Shaping a nanobody for a DNA stabilization protein

How does a binder grip a surface where oily side chains lie among charges of both signs? This site on a DNA stabilization protein from Xanthomonadaceae mixes phenylalanine, leucine and alanine with glutamate and arginine, across helices and loops. A binder must cover nonpolar surface without burying polar groups that then lack partners.

The target sequence is: MTTVAQIVARSLRLLRVVDSNEAPEAEDFETARIALNGMMRRWEANGLALGWQPVETLAETLPAPAEAEQAIAYNLALILRPEYGANLEPDVVQTANEGLAELRRDMLVANPLVLRQRLPGCGRYNIYTDEYEG

The starting nanobody is: QVQLQESGGGLVQPGGSLRLSCSASGSTPGILDLGWYRQALGKQRELVANINTGGSAKYIDSVKGRFTISRDNAKNMVYLQMNSLKPEDTAVYFCNALYVDFDEDYPFYHYWGQGTQVTVSS

The predicted pose of the binder on its target:
């Protein structure tokens, strides 16, 4: 089973923090955990209901389906990139975007009537209006 | 490598309190979570509480409100304050550290202490 630590580590490896030639520190994992909770809350608020519960420790199991794990790790790297001044390879950006698109399609297939009711096709989707809680 | 040493276990009456301590030594910069697990006789080891480097903690439901985990990162110590103890809390309590090796493509290891017995009985 995949832990929060493992997903965060995957995201940090994708960032390739090379500016200072420093190894990551334990505080990088805490920074990433906070960002992960924020990203997943925004995803849920914008219609990607994966059953997320906020994670408090790194040893706990990732509360997301296995098919979402790659999309989570790659998109977390995109979210963290500005804090680390990192350049992400184009393959990473493409994989992040494709993974999120696949999750949206899978949700649409699984629950088309509910998704249609929640996203009526006008501009109700706004990933930036939700407050980060923590 | 990380070495963990527990202390503070013992015998206590129902409703009583104990404070467990665990000291971490060795390659401590890679320690992420510190925590406490317990194993009652004939049962599997279960998580009790975990705490990350930033102080955010997670508890199992049966101990919420009664147990408090804390850590001192400067001293590499983790503590479990156990209040309102019940007979079902009787177990060997193990300190645990989640460790990451930053130099080896981030493999994760759990290190364990030897355990300290907590017995709650009349």
């Amino acid at each position: 089973m995949t832990t929060v630590a493992q997903i965060v580590a995957r995201s940090l490896r994708l960032l390739r923090v090379v500016d200072s030639n420093e190894a990551p520190e334990a505080e990088d994992f805490e920074t990433a955990r906070i960002a992960l909770n924020g990203m997943m809350r925004r995803w849920e608020a914008n219609g990607l209901a994966l059953g997320w519960q906020p994670v408090e420790t790194l040893a706990e199991t990732l509360p997301a389906p296995a098919e979402a794990e790659q999309a989570i790790a790659y998109n977390l790297a995109l979210i963290l990139r500005p804090e680390y001044g990192a350049n992400l390879e184009p393959d990473v950006v493409q994989t992040a975007n494709e993974g999120l698109a696949e999750l949206r399609r899978d949700m649409l297939v699984a629950n088309p009537l509910v998704l249609r009711q929640r996203l009526p096709g006008c501009g109700r989707y706004n990933i930036y209006t939700d407050e980060y809680e923590g | 490598q990380v070495q963990l040493q527990e202390s503070g276990g013992g015998l206590v009456q129902p409703g009583g309190s104990l404070r467990l301590s665990c000291s971490a030594s060795g390659s401590t910069p890679g320690i992420l979570d510190l925590g406490w697990y317990r194993q009652a006789l004939g049962k599997q080891r279960e998580l009790v509480a975990n705490i990350n480097t930033g102080g955010s903690a997670k508890y199992i439901d049966s101990v919420k409100g009664r147990f408090t985990i804390s850590r001192d990162n400067a001293k590499n110590m983790v503590y479990l304050q156990m209040n309102s103890l019940k007979p079902e809390d009787t177990a060997v309590y193990f300190c645990n550290a989640l460790y990451v090796d930053f130099d080896e493509d981030y493999p994760f290891y759990h290190y364990w202490g030897q355990g300290t017995q907590v017995t709650v009985s009349s």

Numbering is sequential along each chain, and mutations always belong to the binder. All structures and outcomes here come from comparing computed predictions, and none is measured.

What happens with G30N/S56G/F108L? Binder Gly30 has no steady contact, Ser56 grazes the target, and Phe108 in CDR3 lies against target Ala5, Gln6, Ala9 and Phe29.

Predicted binding is much stronger, and all three mutations carry forward. Leu108 keeps target Ala5 and Gln6, while binder Asn30 and Gly56 make little or no contact. Binder Asp105 now rests against target Arg13, and binder Asn52 loses a hydrogen bond. The smaller leucine may let CDR3 settle, but its effect is not isolated.

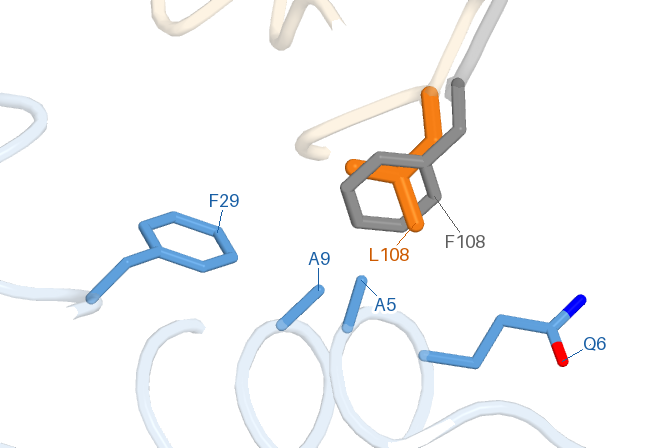
F108L is shown beside target Ala5, Gln6, Ala9 and Phe29, with the old side chain gray, the new orange and the target blue. In every panel, a dashed line is a polar contact in that particular model; a bond that most other predictions lack is treated as absent in the text.

How does D33L/D105N/Y106N fare? Asp33 in CDR1 hydrogen-bonds to the backbone of target Leu58 and Ala59. In CDR3, Asp105 meets target Arg13, and Tyr106 covers target Ala9, Leu12, Arg13, Arg16 and Pro24.

This candidate comes out far behind in the prediction, with no reliable placement. Leucine's side chain cannot accept hydrogen bonds and asparagine lacks tyrosine's broad ring, so both loops may lose their hold.

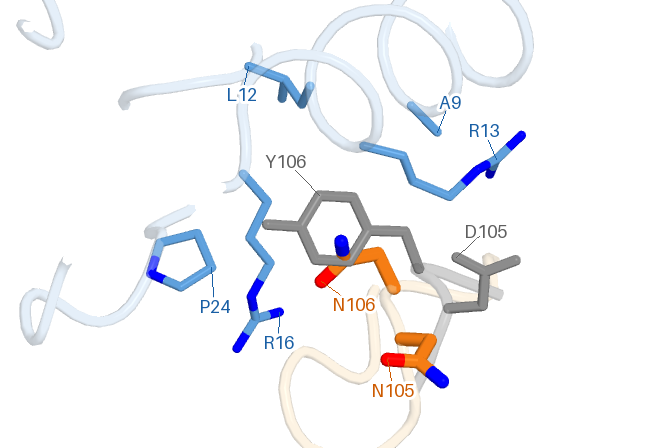
Y106N/D105N is overlaid on the earlier pose near target Leu12, Arg13 and Arg16.

What about L98P/F102S/Y106A, all in CDR3? Leu98 contacts target Leu58 and Ala59, Phe102 covers target Pro24, Glu25 and Phe29, and Tyr106 lies around target Arg13.

Predicted binding is much weaker, and the binder shifts. Pro98 and Ala106 only brush the surface, while Ser102 moves to target Asn21 and Glu22. Lost nonpolar bulk is a likely cause.

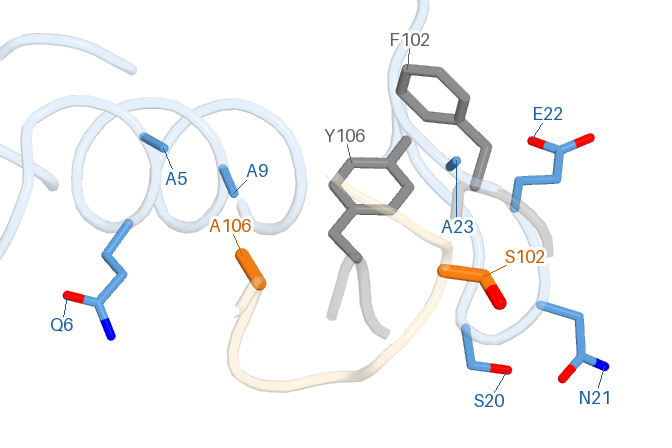
F102S/Y106A appears with target Ala5, Gln6, Ala9, Asn21 and Glu22.

What does N50R/G56A/V100K do? In CDR2, Asn50 touches target Thr57 and Gly56 sits nearby, while Val100 in CDR3 meets target Phe29.

The candidate falls far behind in the prediction, and its position is uncertain. Long, charged side chains may fit poorly where compact ones sat against the target.

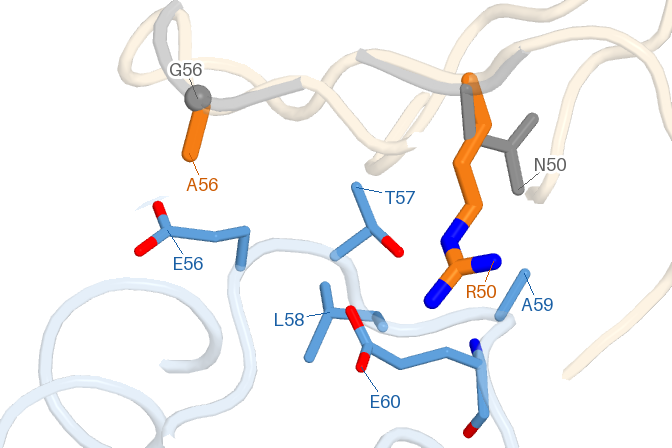
N50R/G56A is overlaid on the earlier pose along target Glu56 through Glu60.

Where does P29S/G56S/A57T land? Binder Pro29 skims target Ala26, and binder Gly56 and Ala57 skim target Glu56 and Thr57.

Predicted binding is about unchanged, and the mutations are not kept. Ser56 leans on target Glu56 and binder Asn52 regains its hydrogen bond to target Glu30, so added contacts need not bring a net gain.

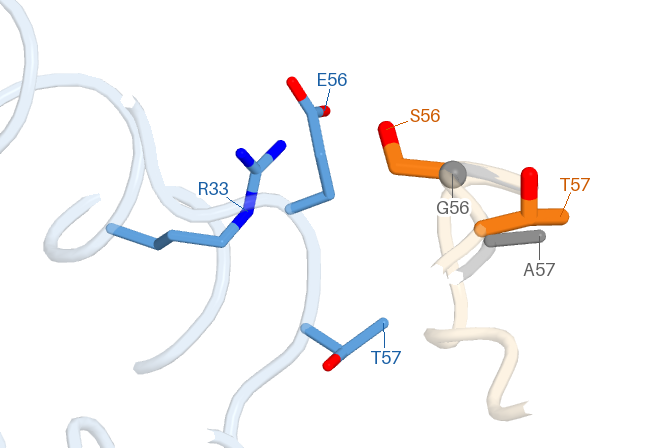
G56S/A57T appears with target Arg33, Glu56 and Thr57.

What follows from D33S/L98I, when binder Asp33 and Leu98 both engage target Leu58 and Ala59?

Binding is predicted to be far weaker, with no dependable pose. Serine may be too short for aspartate's hydrogen bonds, and isoleucine branches closer to the backbone than leucine. Either could be responsible.

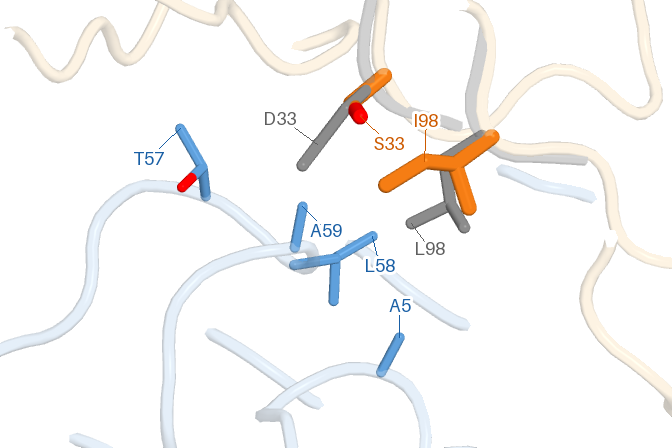
D33S/L98I is overlaid on the earlier pose near target Thr57, Leu58 and Ala59.

How does I51L/F102S/Y106V compare? Binder Ile51 grazes target Thr57, while the rings of Phe102 and Tyr106 share target Pro24.

It trails by a wide margin in the prediction and finds no clear position. This is another joint removal of both rings, which suggests that at least one matters.

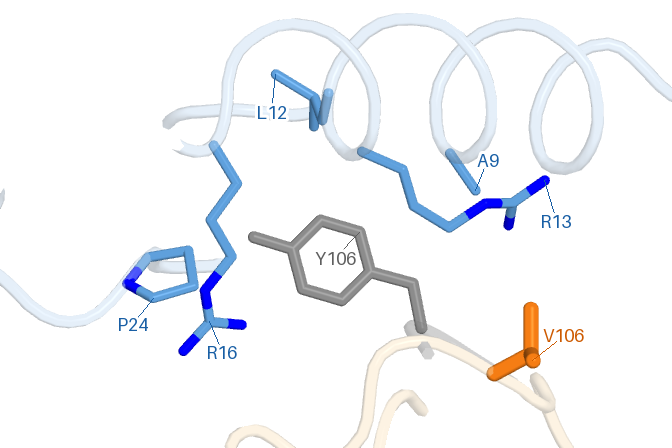
Y106V is overlaid on the earlier pose beside target Leu12, Arg13 and Pro24.

What if D33N/D105V replaces the binder aspartates that meet the target's Leu58 loop and Arg13, respectively?

Predicted binding weakens sharply, leaving no trustworthy contacts to inspect. Asparagine nearly matches aspartate's shape, so charge at binder position 33 may matter, although Val105 could also explain the loss.

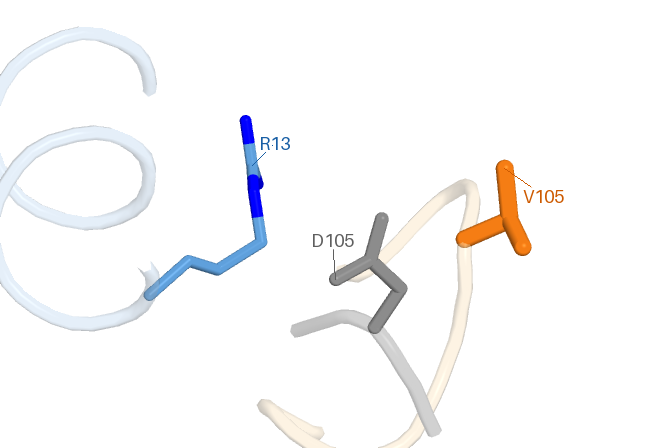
D105V is overlaid on the earlier pose beside target Arg13.

What is the effect of A57T/K58Y in CDR2? Binder Ala57 makes only glancing contact, and Lys58 forms a salt bridge with target Glu60.

The candidate comes out behind in the prediction. Tyr58 still lies against target Glu60 but cannot pair charges with it, a plausible cost since binder Thr57 remains peripheral.

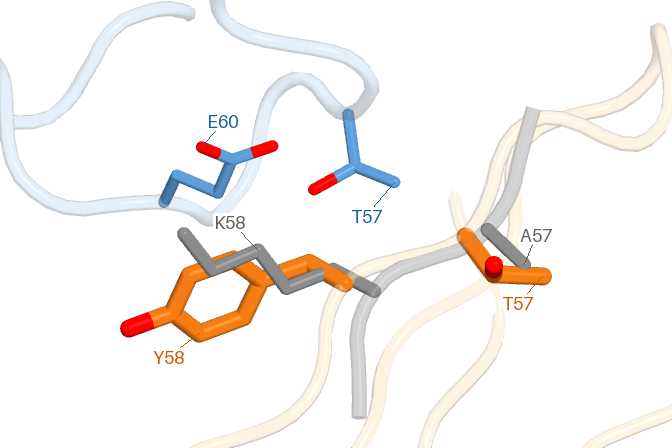
K58Y/A57T appears with target Thr57 and Glu60.

And N52S/G56N/K58Y? Binder Asn52 hydrogen-bonds to the backbone of target Glu56, Gly56 grazes that residue, and Lys58 pairs with target Glu60.

Predicted binding is stronger, making this the best design so far. Asn56 rests against target Glu56, Ser52 makes only light contact, and Tyr58 touches target Glu60 without a salt bridge. The mutations at 52 and 56 may outweigh that loss, though the contacts do not clearly explain how.

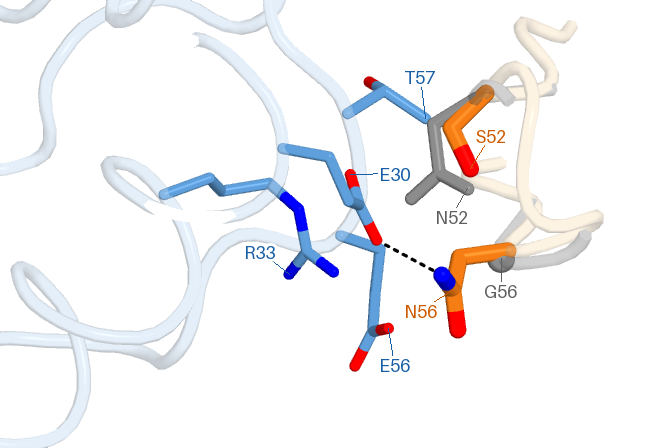
G56N/N52S appears with target Glu30, Arg33, Glu56 and Thr57.

How does L98I/D105E turn out? Binder Leu98 contacts target Leu58 and Ala59. Asp105 now touches target Arg13, hydrogen-bonds to it through its own backbone, and forms a salt bridge with target Arg16.

The prediction puts it far behind, without a settled pose. Both mutations preserve chemical class, so shape or reach probably matters at one or both positions.

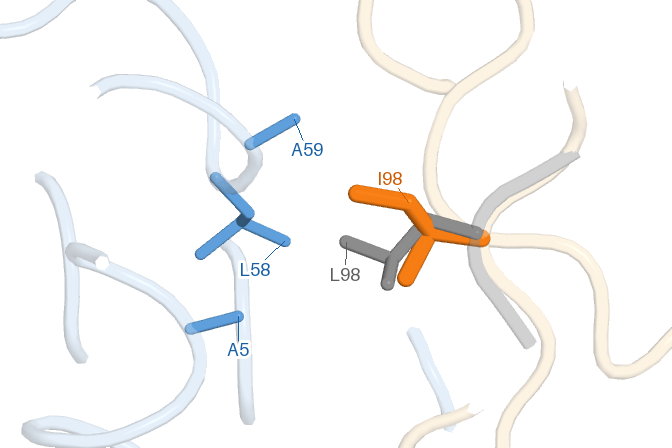
L98I is overlaid on the earlier pose near target Ala5, Leu58 and Ala59.

What comes of N50S/S52R/E104Y? Binder Asn50 meets target Thr57, Ser52 skims the same loop, and the backbone of Glu104 hydrogen-bonds to target Arg16.

Modelled binding is much weaker, and the placement is unreliable. Arginine may crowd the loop despite nearby target glutamates, but the other mutations cannot be ruled out.

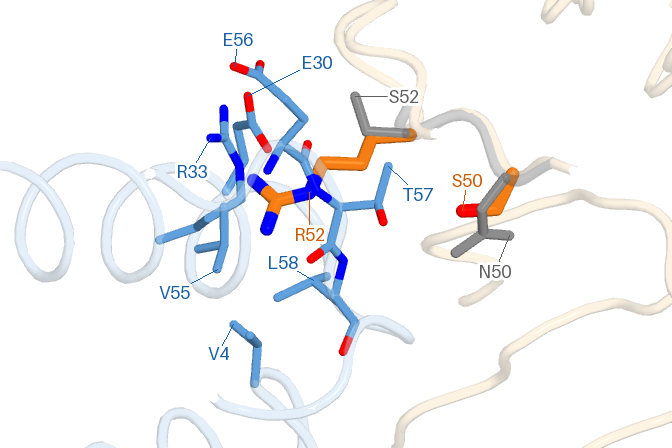
S52R/N50S is overlaid on the earlier pose near target Glu30, Arg33, Glu56 and Thr57.

What about I31N/D33Q/Y58F? Binder Ile31 brushes target Ala26, Asp33 bonds to the target's loop backbone, and Tyr58 touches target Glu60.

This candidate lands far behind in the prediction, with no convincing arrangement. Glutamine is longer than aspartate and neutral, so it may fail to reproduce those hydrogen bonds.

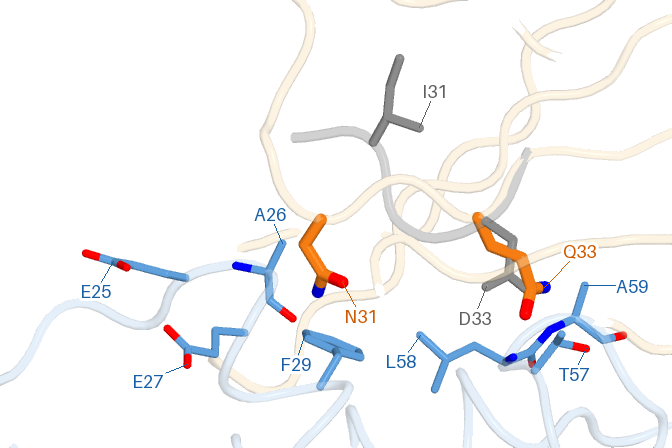
D33Q/I31N is overlaid on the earlier pose near target Ala26, Leu58 and Ala59.

What does Y58K/P107E bring? Binder Tyr58 lies against target Glu60, and Pro107 in CDR3 has no lasting contact.

It comes out ahead in the prediction, and both mutations are kept. Lys58 restores the salt bridge with target Glu60, while binder Tyr106 trades target Pro24 for Phe29. The charge pair probably helps, although Glu107, still without a steady contact, may reshape CDR3.

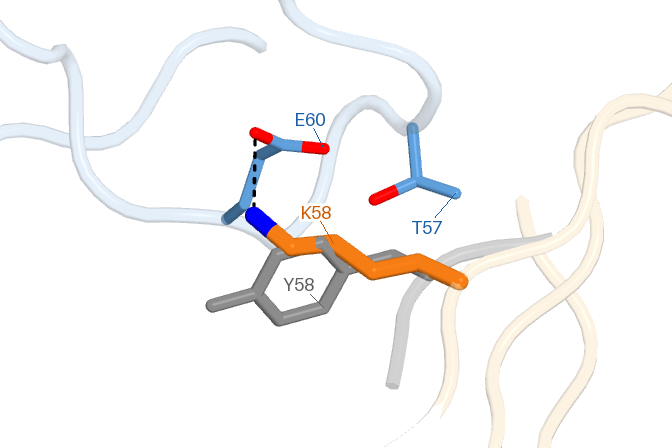
Y58K appears with target Thr57 and Glu60.

How does V100W/D105W fare? Binder Val100 touches target Phe29, and Asp105 now forms a salt bridge with target Arg13.

Predicted binding is far weaker. Trp100 reaches target Ala9, Pro24 and Phe29, but Trp105 has no steady partner, and binder Phe102 loses target Glu25 and Phe29. The added bulk seems to displace existing contacts, on top of the lost salt bridge.

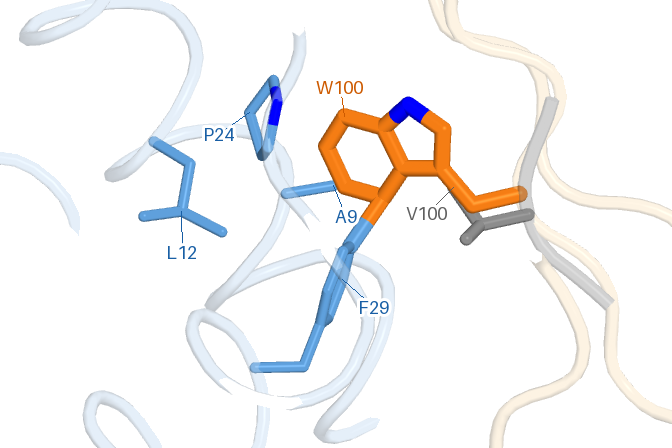
V100W appears with target Ala9, Leu12, Pro24 and Phe29.

Where does S52T/L98K/Y106G stand? Binder Ser52 makes light contact, Leu98 meets target Leu58 and Ala59, and Tyr106 covers target Leu12, Arg13 and Phe29.

It is far behind in the prediction and cannot be placed with confidence. Putting a charge against nonpolar residues and deleting a ring could each be costly.

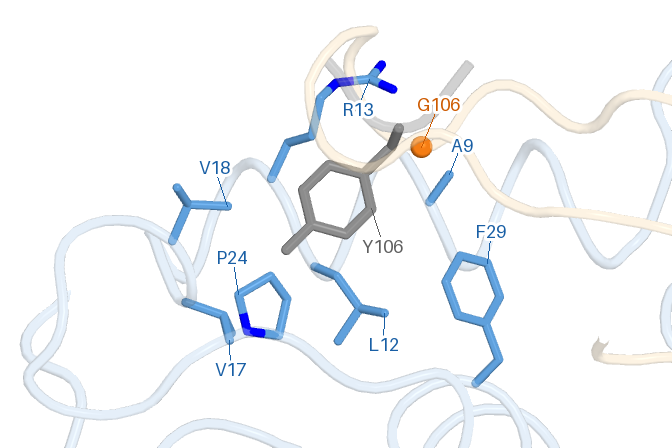
Y106G is overlaid on the earlier pose near target Leu12, Arg13 and Phe29.

What happens with D33Y/F102M? Binder Asp33 bonds to the backbone of target Leu58 and Ala59, and Phe102 covers target Pro24, Glu25 and Phe29.

Predicted binding is much weaker, and the nanobody sits differently. Tyr33 touches target Ala26 and hydrogen-bonds to Glu30, while Met102 meets target Ser20, Glu22 and Pro24. These contacts apparently fail to replace the originals.

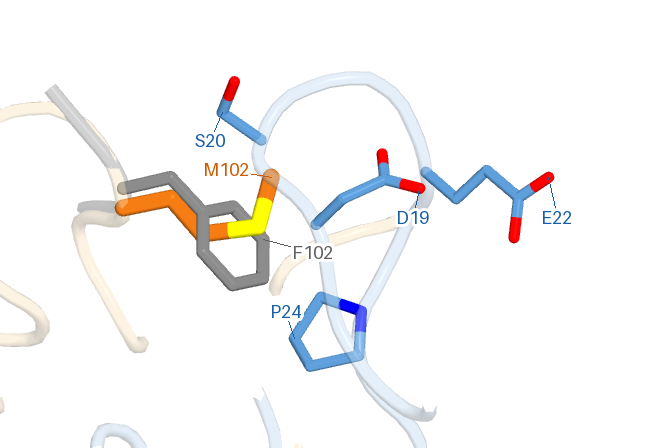
F102M appears near target Ser20, Glu22 and Pro24, with the old binder overlaid on the new pose.

The best design overall emerges from the Y58K/P107E candidate. It differs from the start by G30N/N52S/S56N/P107E/F108L, and its predicted binding is much stronger, with a confidently modelled interface.

Its sequence is: QVQLQESGGGLVQPGGSLRLSCSASGSTPNILDLGWYRQALGKQRELVANISTGGNAKYIDSVKGRFTISRDNAKNMVYLQMNSLKPEDTAVYFCNALYVDFDEDYELYHYWGQGTQVTVSS

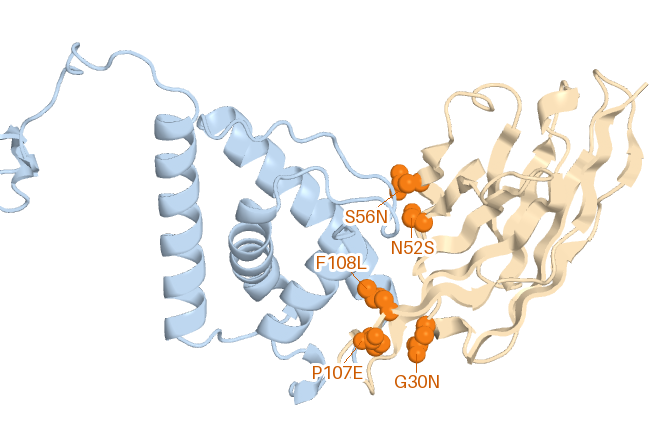
The final complex shows the target in pale blue and the binder in pale orange, with side chains that differ from the start as orange spheres.

What, then, does this target want? Because mutations come in groups, each preference is an inference. Along the target loop from Glu56 to Glu60, the predictions favor binder Asp33 for backbone hydrogen bonds, Leu98 for nonpolar contact, Asn50 against target Thr57, Asn56 hydrogen-bonding to target Glu56, and Lys58 opposite target Glu60.

Around target Phe29, they favor binder Leu32, a compact Val100 and the aromatic rings of Phe102 and Tyr106. Binder Asp105 pairs with target Arg13, and Leu108 fits against target Ala5 and Gln6. The predictions disfavor replacing either aspartate, stripping those rings, substituting Leu98, or placing charge or great bulk at binder position 100, and they leave more freedom at the edges of the interface.